The target is a bacterial rhodanese-like domain-containing protein.

Target sequence: MTTRKWYLPALASLVFGVLGCSERKVDNRDIEFIGLTQLRVLMDEARGNPDKLLLIDPRIASEFAAGHLPGAVNIRLPEVDRAAGRDPMIARHSHIVVYGNDPGSAVAQGMTKKLISRRYKNVRMFAGGIAEWRKAGFALEQSAPEPGG

Starting minibinder sequence: MSDKDSEIFDSLIDEFYEILASNPSESGKKEGKSLLDRIISEFGPSSSQRRELELDFEDYVIINVLRPRQ

Here is the predicted structure of the unmutated complex.
Amino acid sequence: MTTRKWYLPALASLVFGVLGCSERKVDNRDIEFIGLTQLRVLMDEARGNPDKLLLIDPRIASEFAAGHLPGAVNIRLPEVDRAAGRDPMIARHSHIVVYGNDPGSAVAQGMTKKLISRRYKNVRMFAGGIAEWRKAGFALEQSAPEPGG
Amino acid sequence: MSDKDSEIFDSLIDEFYEILASNPSESGKKEGKSLLDRIISEFGPSSSQRRELELDFEDYVIINVLRPRQ
């Protein structure tokens, strides 16, 4: 009889744990933004402490290879969406910043909302993206695409 | 765009990417294409948004329908 009573607290914990693993309801109004100046400060700090910033470029691999913000990592939205819970590699960073091509980037908005819904901390969007970075006169990094042959 | 139209637009975008992420099949391809066409025709996204959505859909077809993940 007494062993059966622990069942209710454990069941409540399981339900709460499932809600904790379930995505939080998020829309575009929940997106927090970071400006170019603040982003550059984080990028500079991350050179001395790589866990300070994860800079996510959610664009297709060919766009990423052609030019991306210095130190950005190409992480695609399906990779995050399929993950069971939070990815420890992403979660260990103090700040997570997502950007796209320009302020209207749907994939950047979608990635930002997905990360917030998965309860990653300190997730922000650099709305100006590639367009603002280039307009400000900063260089992009390039990656050699994997050779097809 | 009104606040209600903007909420519908954002909701359709979210649904589009959820399909791309979760439904690696011919039915997912058809459903995703239907949503993409609806988003374009009913809301007229900017040329850069439209191009991005189209590129993401094409990438989905190559990676998730033709060569599905295990």
């Amino acid at each position: 009889m007494t062993t059966r009573k622990w069942y209710l607290p454990a069941l409540a914990s399981l339900v709460f744990g499932v809600l904790g693993c379930s995505e939080r309801k998020v829309d575009n109004r929940d997106i927090e933004f970071i400006g170019l100046t603040q982003l550059r400060v984080l990028m500079d700090e991350a050179r001395g402490n790589p866990d300070k910033l994860l800079l996510i470029d959610p664009r297709i691999a060919s766009e990423f290879a052609a030019g991306h913000l210095p130190g950005a990592v190409n992480i695609r939205l399906p990779e995050v969406d399929r993950a069971a819970g939070r990815d420890p590699m992403i979660a260990r960073h103090s700040h997570i910043v997502v950007y796209g091509n320009d302020p209207g980037s749907a994939v950047a908005q979608g990635m930002t909302k997905k990360l917030i819904s998965r309860r990653y901390k300190n997730v922000r969007m650099f709305a100006g993206g590639i367009a603002e970075w280039r307009k400000a006169g900063f260089a992009l990094e390039q990656s050699a695409p994997e050779p097809g042959g | 765009m009104s606040d209600k139209d903007s909420e519908i637009f954002d909701s359709l975008i979210d649904e589009f990417y959820e399909i791309l992420a979760s439904n690696p099949s011919e039915s997912g391809k058809k459903e995703g294409k239907s949503l993409l066409d609806r988003i374009i025709s009913e809301f007229g996204p900017s040329s850069s948004q439209r191009r991005e959505l189209e590129l993401d859909f094409e990438d989905y077809v190559i990676i998730n329908v033709l060569r599905p993940r295990q």

Every structure described here, and every gain, loss or tie in binding, is computed rather than measured.

The first mutant combines three replacements in the binder: Leu20Glu, Gln49Ser and Arg69Asn. Leu20, in helix 1, grazes the target's Arg82, while Gln49, in helix 3, rests on the target's Gly104 and hydrogen-bonds to its backbone. Arg69, in the tail, lies near the like charge of Arg82. For this combination, the model expects binding to fall sharply. No reliable bound arrangement emerges, and the blame cannot be assigned to any one replacement. The starting design remains the parent sequence.

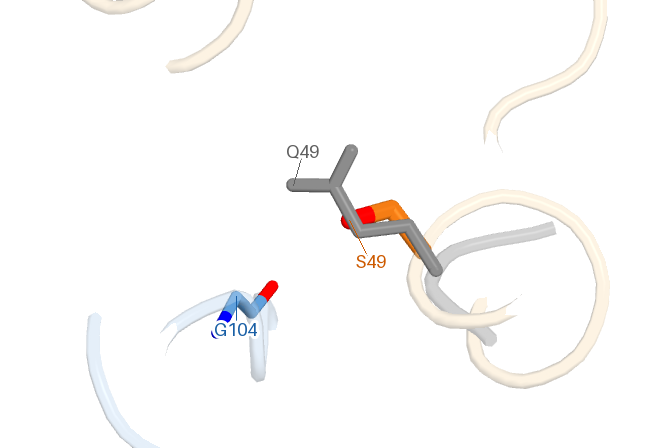
Gln49Ser, overlaid on the parent's pose beside the target's Gly104, with the old side chain gray, the new one orange and the target blue. Dashes in these pictures mark polar contacts in a single prediction; some don't hold up in repeat predictions, and the text doesn't count them.

The next mutant carries Ala21Ser, Leu35Ile and Ile63Asn. Ala21, in helix 1, sits against the target's Pro78 and Asp81, and its backbone hydrogen-bonds to Arg82. Leu35 in helix 2 and Ile63 in helix 3 make no lasting contact with the target. This variant is predicted to bind more strongly. Ser21 keeps the alanine's contacts and the other two positions stay off the interface, so the contacts neither explain the gain nor single out its source. All three replacements enter the parent sequence.

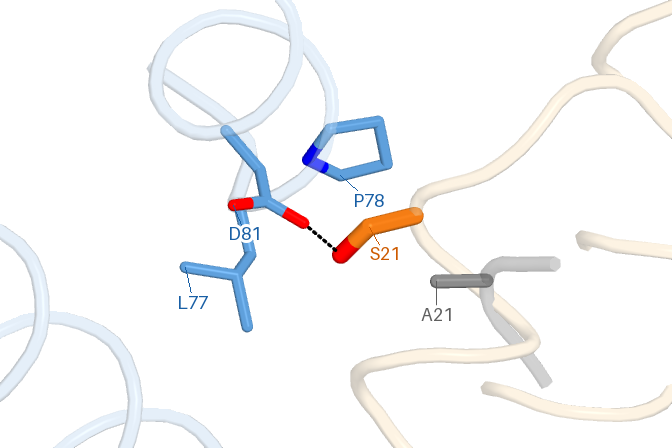
Ala21Ser beside the target's Leu77, Pro78 and Asp81.

Leu20Glu is now tested alone, in a parent where Leu20 only brushes the target's Pro78. The variant shows a large predicted loss of affinity. Glu20 makes just glancing contact with Pro78 and Arg82, forming no salt bridge. The leucine may matter mainly for packing the binder's own helices, a job that a charged side chain does poorly. Leu20 stays.

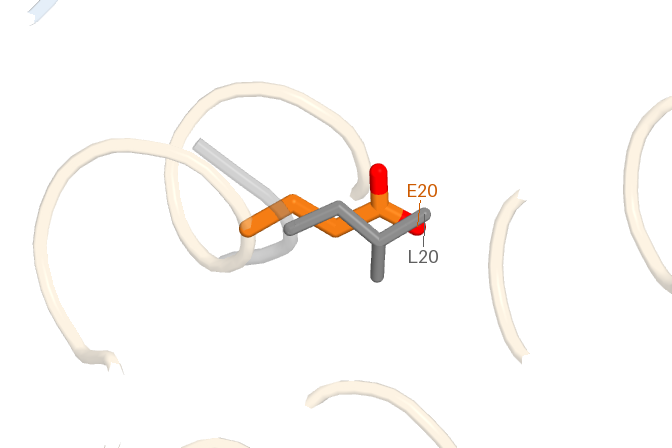
Leu20Glu, with no target residue near enough to be drawn.

Ser48Asp changes a helix 3 serine that hydrogen-bonds to the target's Asp102. Predicted affinity for this variant goes down steeply. The hydrogen bond gives way to two neighboring negative charges, and the binder shifts, bringing its Arg67 near the target's Arg82, another pairing of like charges. Repulsion from Asp102 is the likely trigger, and the parent keeps its serine.

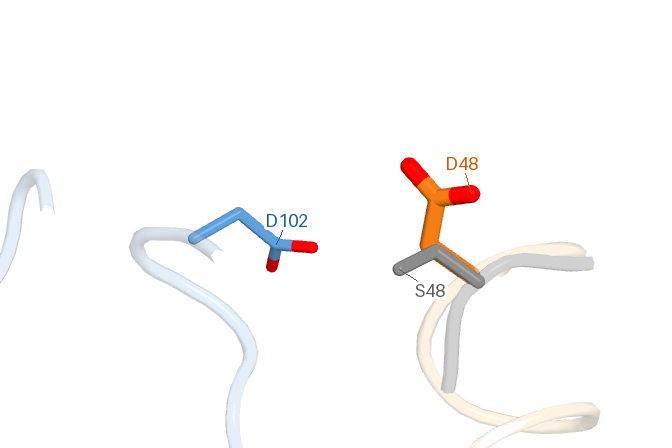
Ser48Asp beside the target's Asp102.

Tyr17Leu alters a helix 1 residue that lies across a hydrophobic patch formed by the target's Leu77, Ala106 and Val107. This replacement is expected to be an improvement. Leu17 packs against Leu77 alone, and the binder's Asn64 gains a hydrogen bond to the target's Arg82. A smaller, fully nonpolar side chain may let the helix settle more comfortably, even though it touches less of the patch. Leu17 joins the parent sequence.

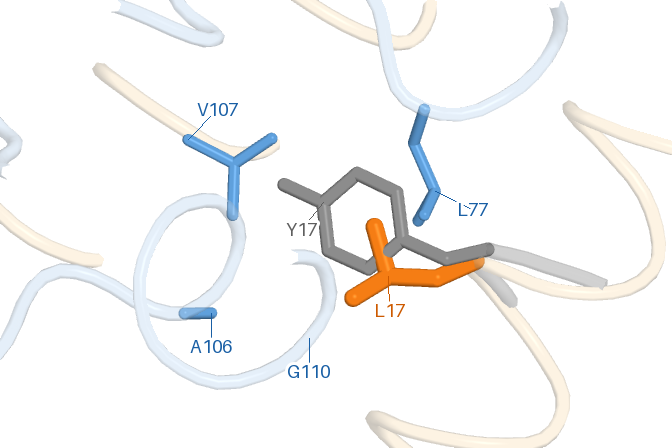
Tyr17Leu among the target's Leu77, Ala106, Val107 and Gly110.

Ser22Glu falls in the loop after helix 1, where the serine skims the target's Asp81. Against the target, it makes for an essentially unchanged binder in the prediction. Glu22 just reaches the target's Arg82 without forming a salt bridge, and the binder's Asn64 loses its hydrogen bond to that arginine. This side chain probably sits too near the rim for its charge to count, and the replacement is dropped.

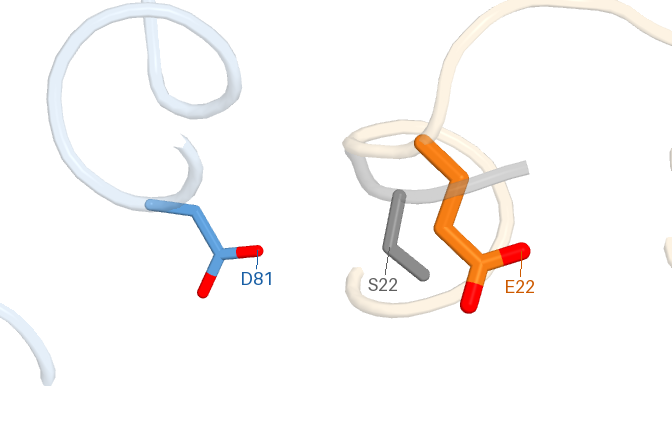
Ser22Glu beside the target's Asp81.

Asp14Asn removes the charge from a helix 1 residue that forms a salt bridge with the target's Lys113. For this replacement, the model expects binding to fall a long way. Asn14 only grazes the target's Leu77 and Lys114, and the bond from the binder's Asn64 to Arg82 is lost too. Since asparagine is nearly the same shape as aspartate, the charge is probably what matters here. Asp14 is retained.

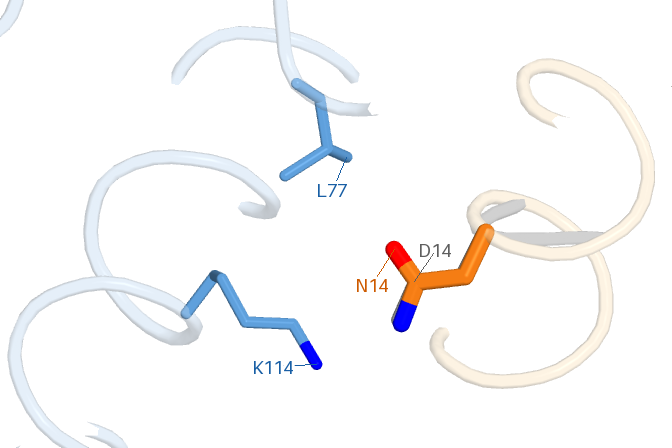
Asp14Asn near the target's Leu77 and Lys114, with the parent overlaid on the mutant's pose.

Asp56Asn makes the same exchange in helix 3, where the aspartate forms a salt bridge with the target's Arg76. The Asp56Asn variant is predicted to bind more strongly. Asn56 still engages Arg76, now through a hydrogen bond. The binder's Asp59 already pairs with that arginine, so a second charge may add little while being costly to strip of water and crowding an acidic helix face. Asn56 is carried into the parent sequence.

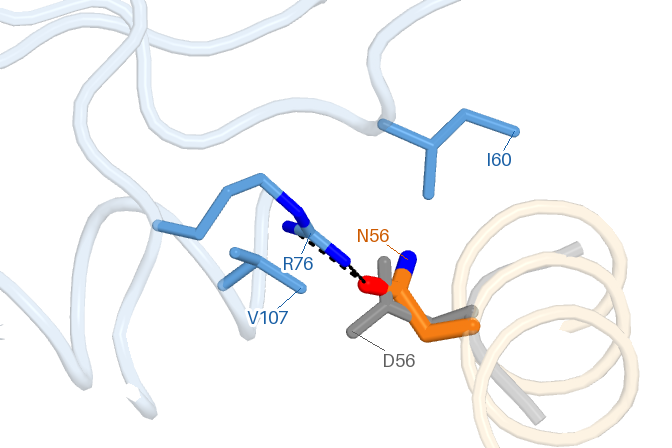
Asp56Asn among the target's Ile60, Arg76 and Val107.

Leu17Ile reshapes the side chain that, in this parent, rests on the target's Leu77 and Val107. The prediction for this variant is roughly parity in affinity. Ile17 contacts Ala106 and Val107, while the binder's Ser21 picks up Leu77 and its Asn56 picks up Val107. The binder's Glu52, however, loses its hydrogen bond to the Val107 backbone. The patch seems to accept either aliphatic shape, and the parent keeps leucine.

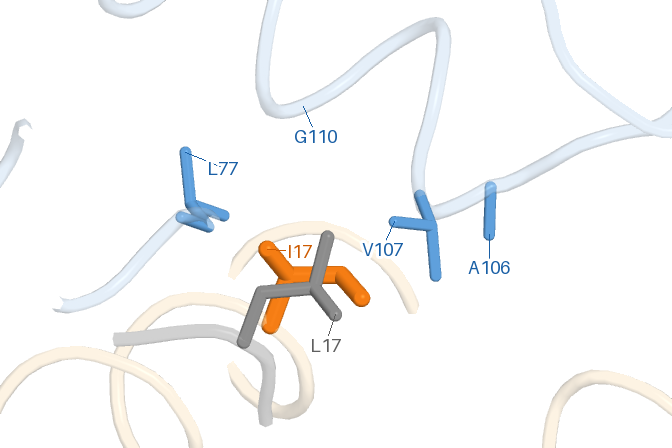
Leu17Ile among the target's Leu77, Ala106, Val107 and Gly110.

Leu53Phe enlarges a helix 3 residue that has only fleeting contact with the target's Ala106. Predicted affinity goes down drastically. The model cannot place this mutant on the target with confidence. The ring may be too bulky for the space between the binder's helices and the target, though there is no dependable structure to confirm this. Leu53 stays.

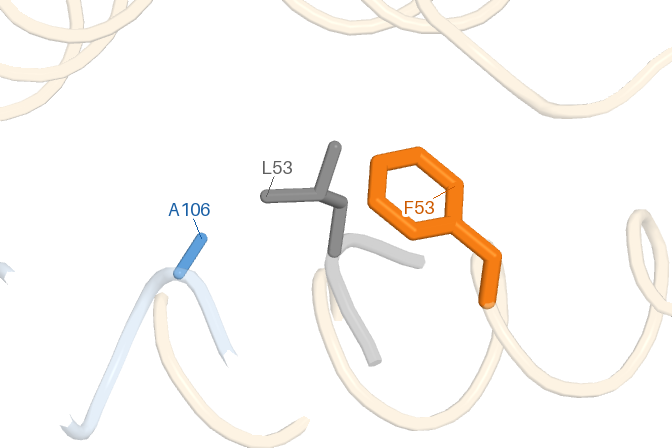
Leu53Phe, overlaid on the parent's pose beside the target's Ala106.

Another mutant brings together Lys29Met, Ser34Lys and Asn56His. Lys29 and Ser34, in helix 2, have no persistent target contacts, whereas Asn56 hydrogen-bonds to the target's Arg76. The combination is expected to be a wash. The helix 2 positions remain off the interface, and His56 trades the hydrogen bond for packing against the target's Arg59, Ile60 and Val107. The binder's Glu18 gains a salt bridge with the target's Lys114, and its Ser21 gains contact with Leu77 and a hydrogen bond to Asp81. These gains may offset the lost bond, but the individual effects cannot be separated. None of the three is kept.

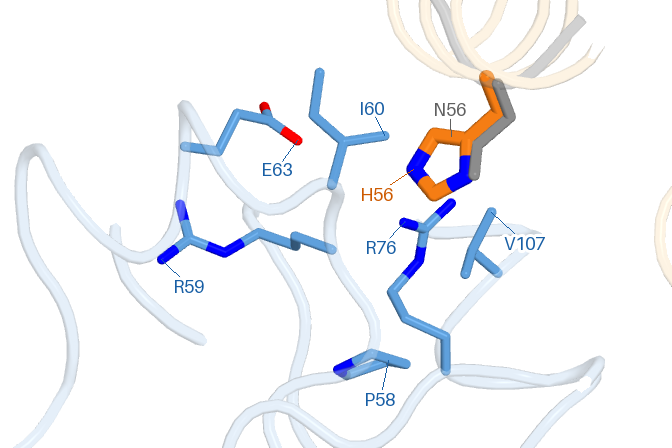
Asn56His among the target's Pro58, Arg59, Ile60, Glu63, Arg76 and Val107.

Gln49Tyr replaces the glutamine that hydrogen-bonds to the backbone of the target's Gly104. It makes for a much worse binder, according to the model. Tyr49 lies against Gly104 and Ala106 without that bond. Elsewhere, the binder's Ile13 leaves Ala106, its Ser48 loses the bond to Asp102, and its Glu52 loses the bond to the Val107 backbone. New contacts from the binder's Ser21 to Leu77 and Asp81, and from its Asn56 to Val107, do not compensate. The ring plausibly wedges apart a close polar fit, and Gln49 remains.

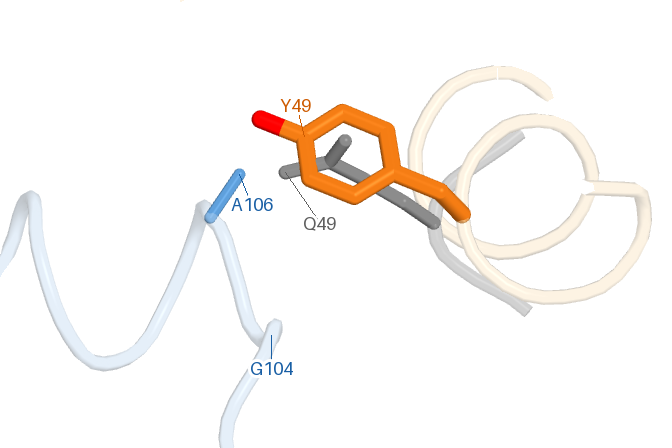
Gln49Tyr beside the target's Gly104 and Ala106.

Asp10Tyr changes a helix 1 aspartate that hydrogen-bonds to the target's Asn28. Here the model expects binding to fall. Tyr10 merely skims Asn28 and Gln109, although the binder's Glu52 gains packing against the target's Ala106. A defined polar contact appears to be worth more than a loosely placed ring, so the parent keeps Asp10.

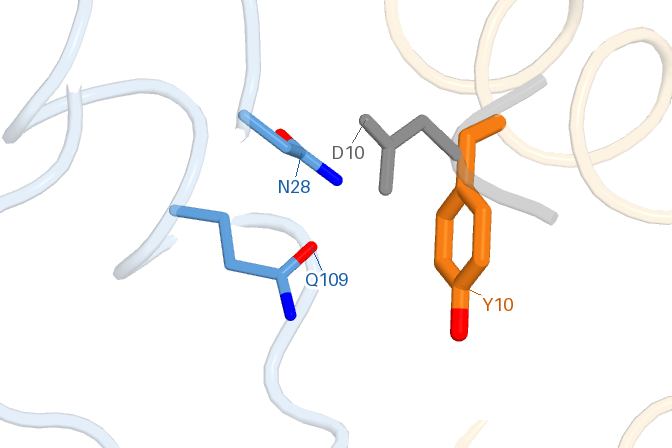
Asp10Tyr near the target's Asn28 and Gln109.

Ser22Tyr revisits the loop serine, whose backbone now hydrogen-bonds to the target's Arg82. The Ser22Tyr variant is predicted to bind about as strongly as the parent. Tyr22 packs against Asp81 and Arg82 and hydrogen-bonds to the Asp81 backbone. The binder's Ser21 also bonds to Asp81, and its Leu55 meets the target's Ile60. As with glutamate, the result suggests a tolerant edge position, where added contacts bring little. The parent sequence is unchanged.

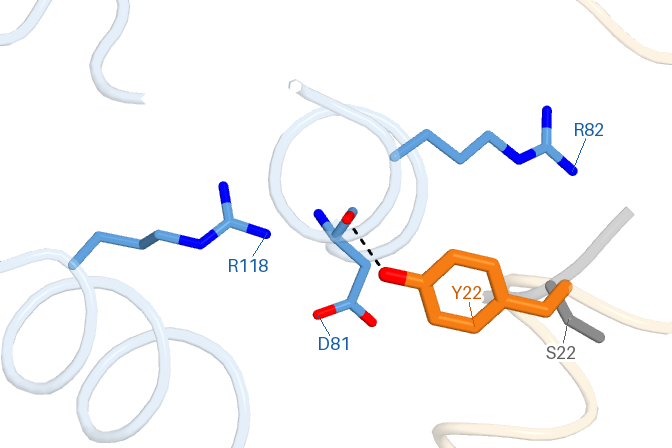
Ser22Tyr near the target's Asp81, Arg82 and Arg118.

Leu17Tyr restores the original residue in place of the leucine touching the target's Leu77 and Val107. This variant gives a large predicted loss of affinity. Tyr17 again spans Leu77, Ala106 and Val107, so contacts alone do not account for the drop. Taken with the leucine and isoleucine results, it suggests that the patch prefers a compact aliphatic group to a bulky ring bearing a hydroxyl. Leu17 is kept.

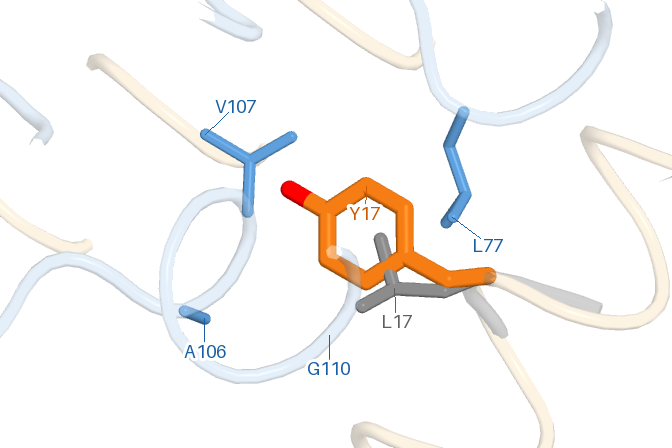
Leu17Tyr among the target's Leu77, Ala106, Val107 and Gly110.

Glu52His replaces a helix 3 glutamate that packs against the target's Ser105 and Val107 and hydrogen-bonds to Ser105 and to the backbones of Ala106 and Val107. Predicted affinity goes down sharply, and no convincing complex emerges. Backbone NH groups at the start of a helix are a classic site for a carboxylate, and histidine probably cannot satisfy them in the same way. The parent retains Glu52.

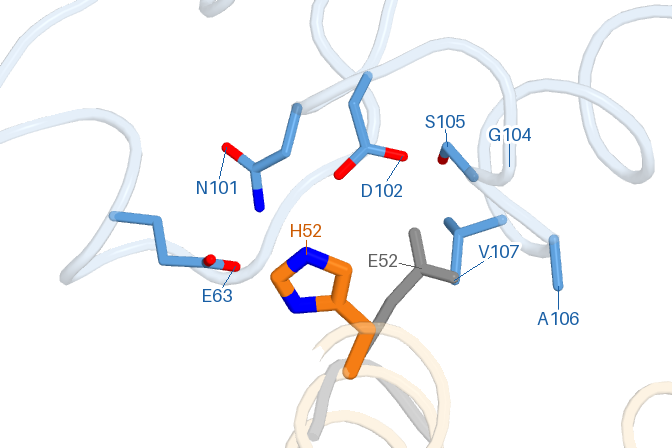
Glu52His, overlaid on the parent's pose near the target's Asp102 and the stretch from Gly104 to Val107.

Glu52Arg reverses the charge of the same glutamate, which grips the target from Ser105 to Val107. It is expected to be a major setback. Again the model finds no trustworthy placement. Arginine offers hydrogen-bond donors to a site that appears to need acceptors, and its positive charge would be ill suited to the start of a helix. Glu52 stays.

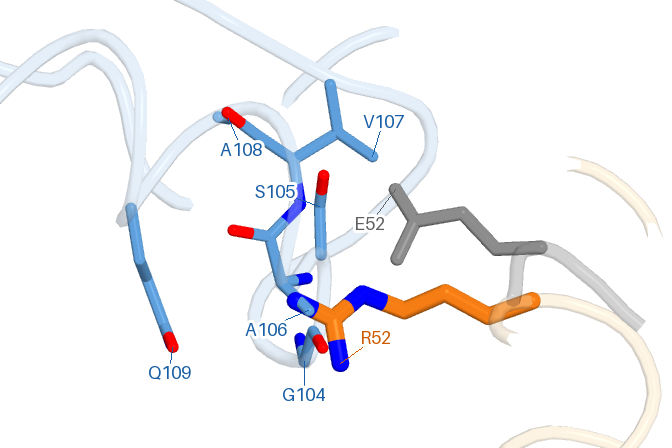
Glu52Arg, overlaid on the parent's pose beside the target's stretch from Gly104 to Gln109.

The best design overall carries Tyr17Leu, Ala21Ser, Leu35Ile, Asp56Asn and Ile63Asn. It is predicted to bind far better than the starting design, with a confidently modelled interface.

Final sequence: MSDKDSEIFDSLIDEFLEILSSNPSESGKKEGKSILDRIISEFGPSSSQRRELELNFEDYVINNVLRPRQ

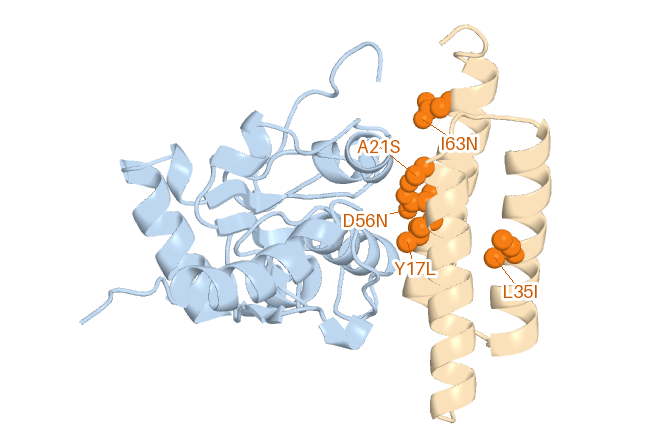
The whole final complex, with the target pale blue, the binder pale orange and the side chains that differ from the start as orange spheres.

Against this target, the predictions favor a binder that engages through helices 1 and 3. On helix 3, they favor Glu52 for the target's Ser105 and the backbone just beyond it, Gln49 for the Gly104 backbone, and an uncharged hydrogen-bond donor, Ser48, facing Asp102. At the target's Arg76, neutral Asn56 does better than aspartate, alongside the salt bridge from Asp59, a residue that was never varied.

On helix 1, they favor acidic Asp14 opposite the target's Lys113, Asp10 bonded to Asn28, and leucine or isoleucine at position 17 on the hydrophobic patch around Val107. Ile13 rests on the target's Ala106 and small Ser21 on Pro78 and Asp81, though neither was tested alone. The binder's Leu20 and Leu53 are worth keeping despite their slight contact, while position 22 tolerates quite different side chains.

The changes to avoid in the binder are a negative charge at position 20 or 48, loss of the carboxylate at 14 or 52, and aromatic bulk at 10, 17, 49 or 53. Across these mutants, a well-matched side chain does more for predicted binding than one that simply touches more of the target.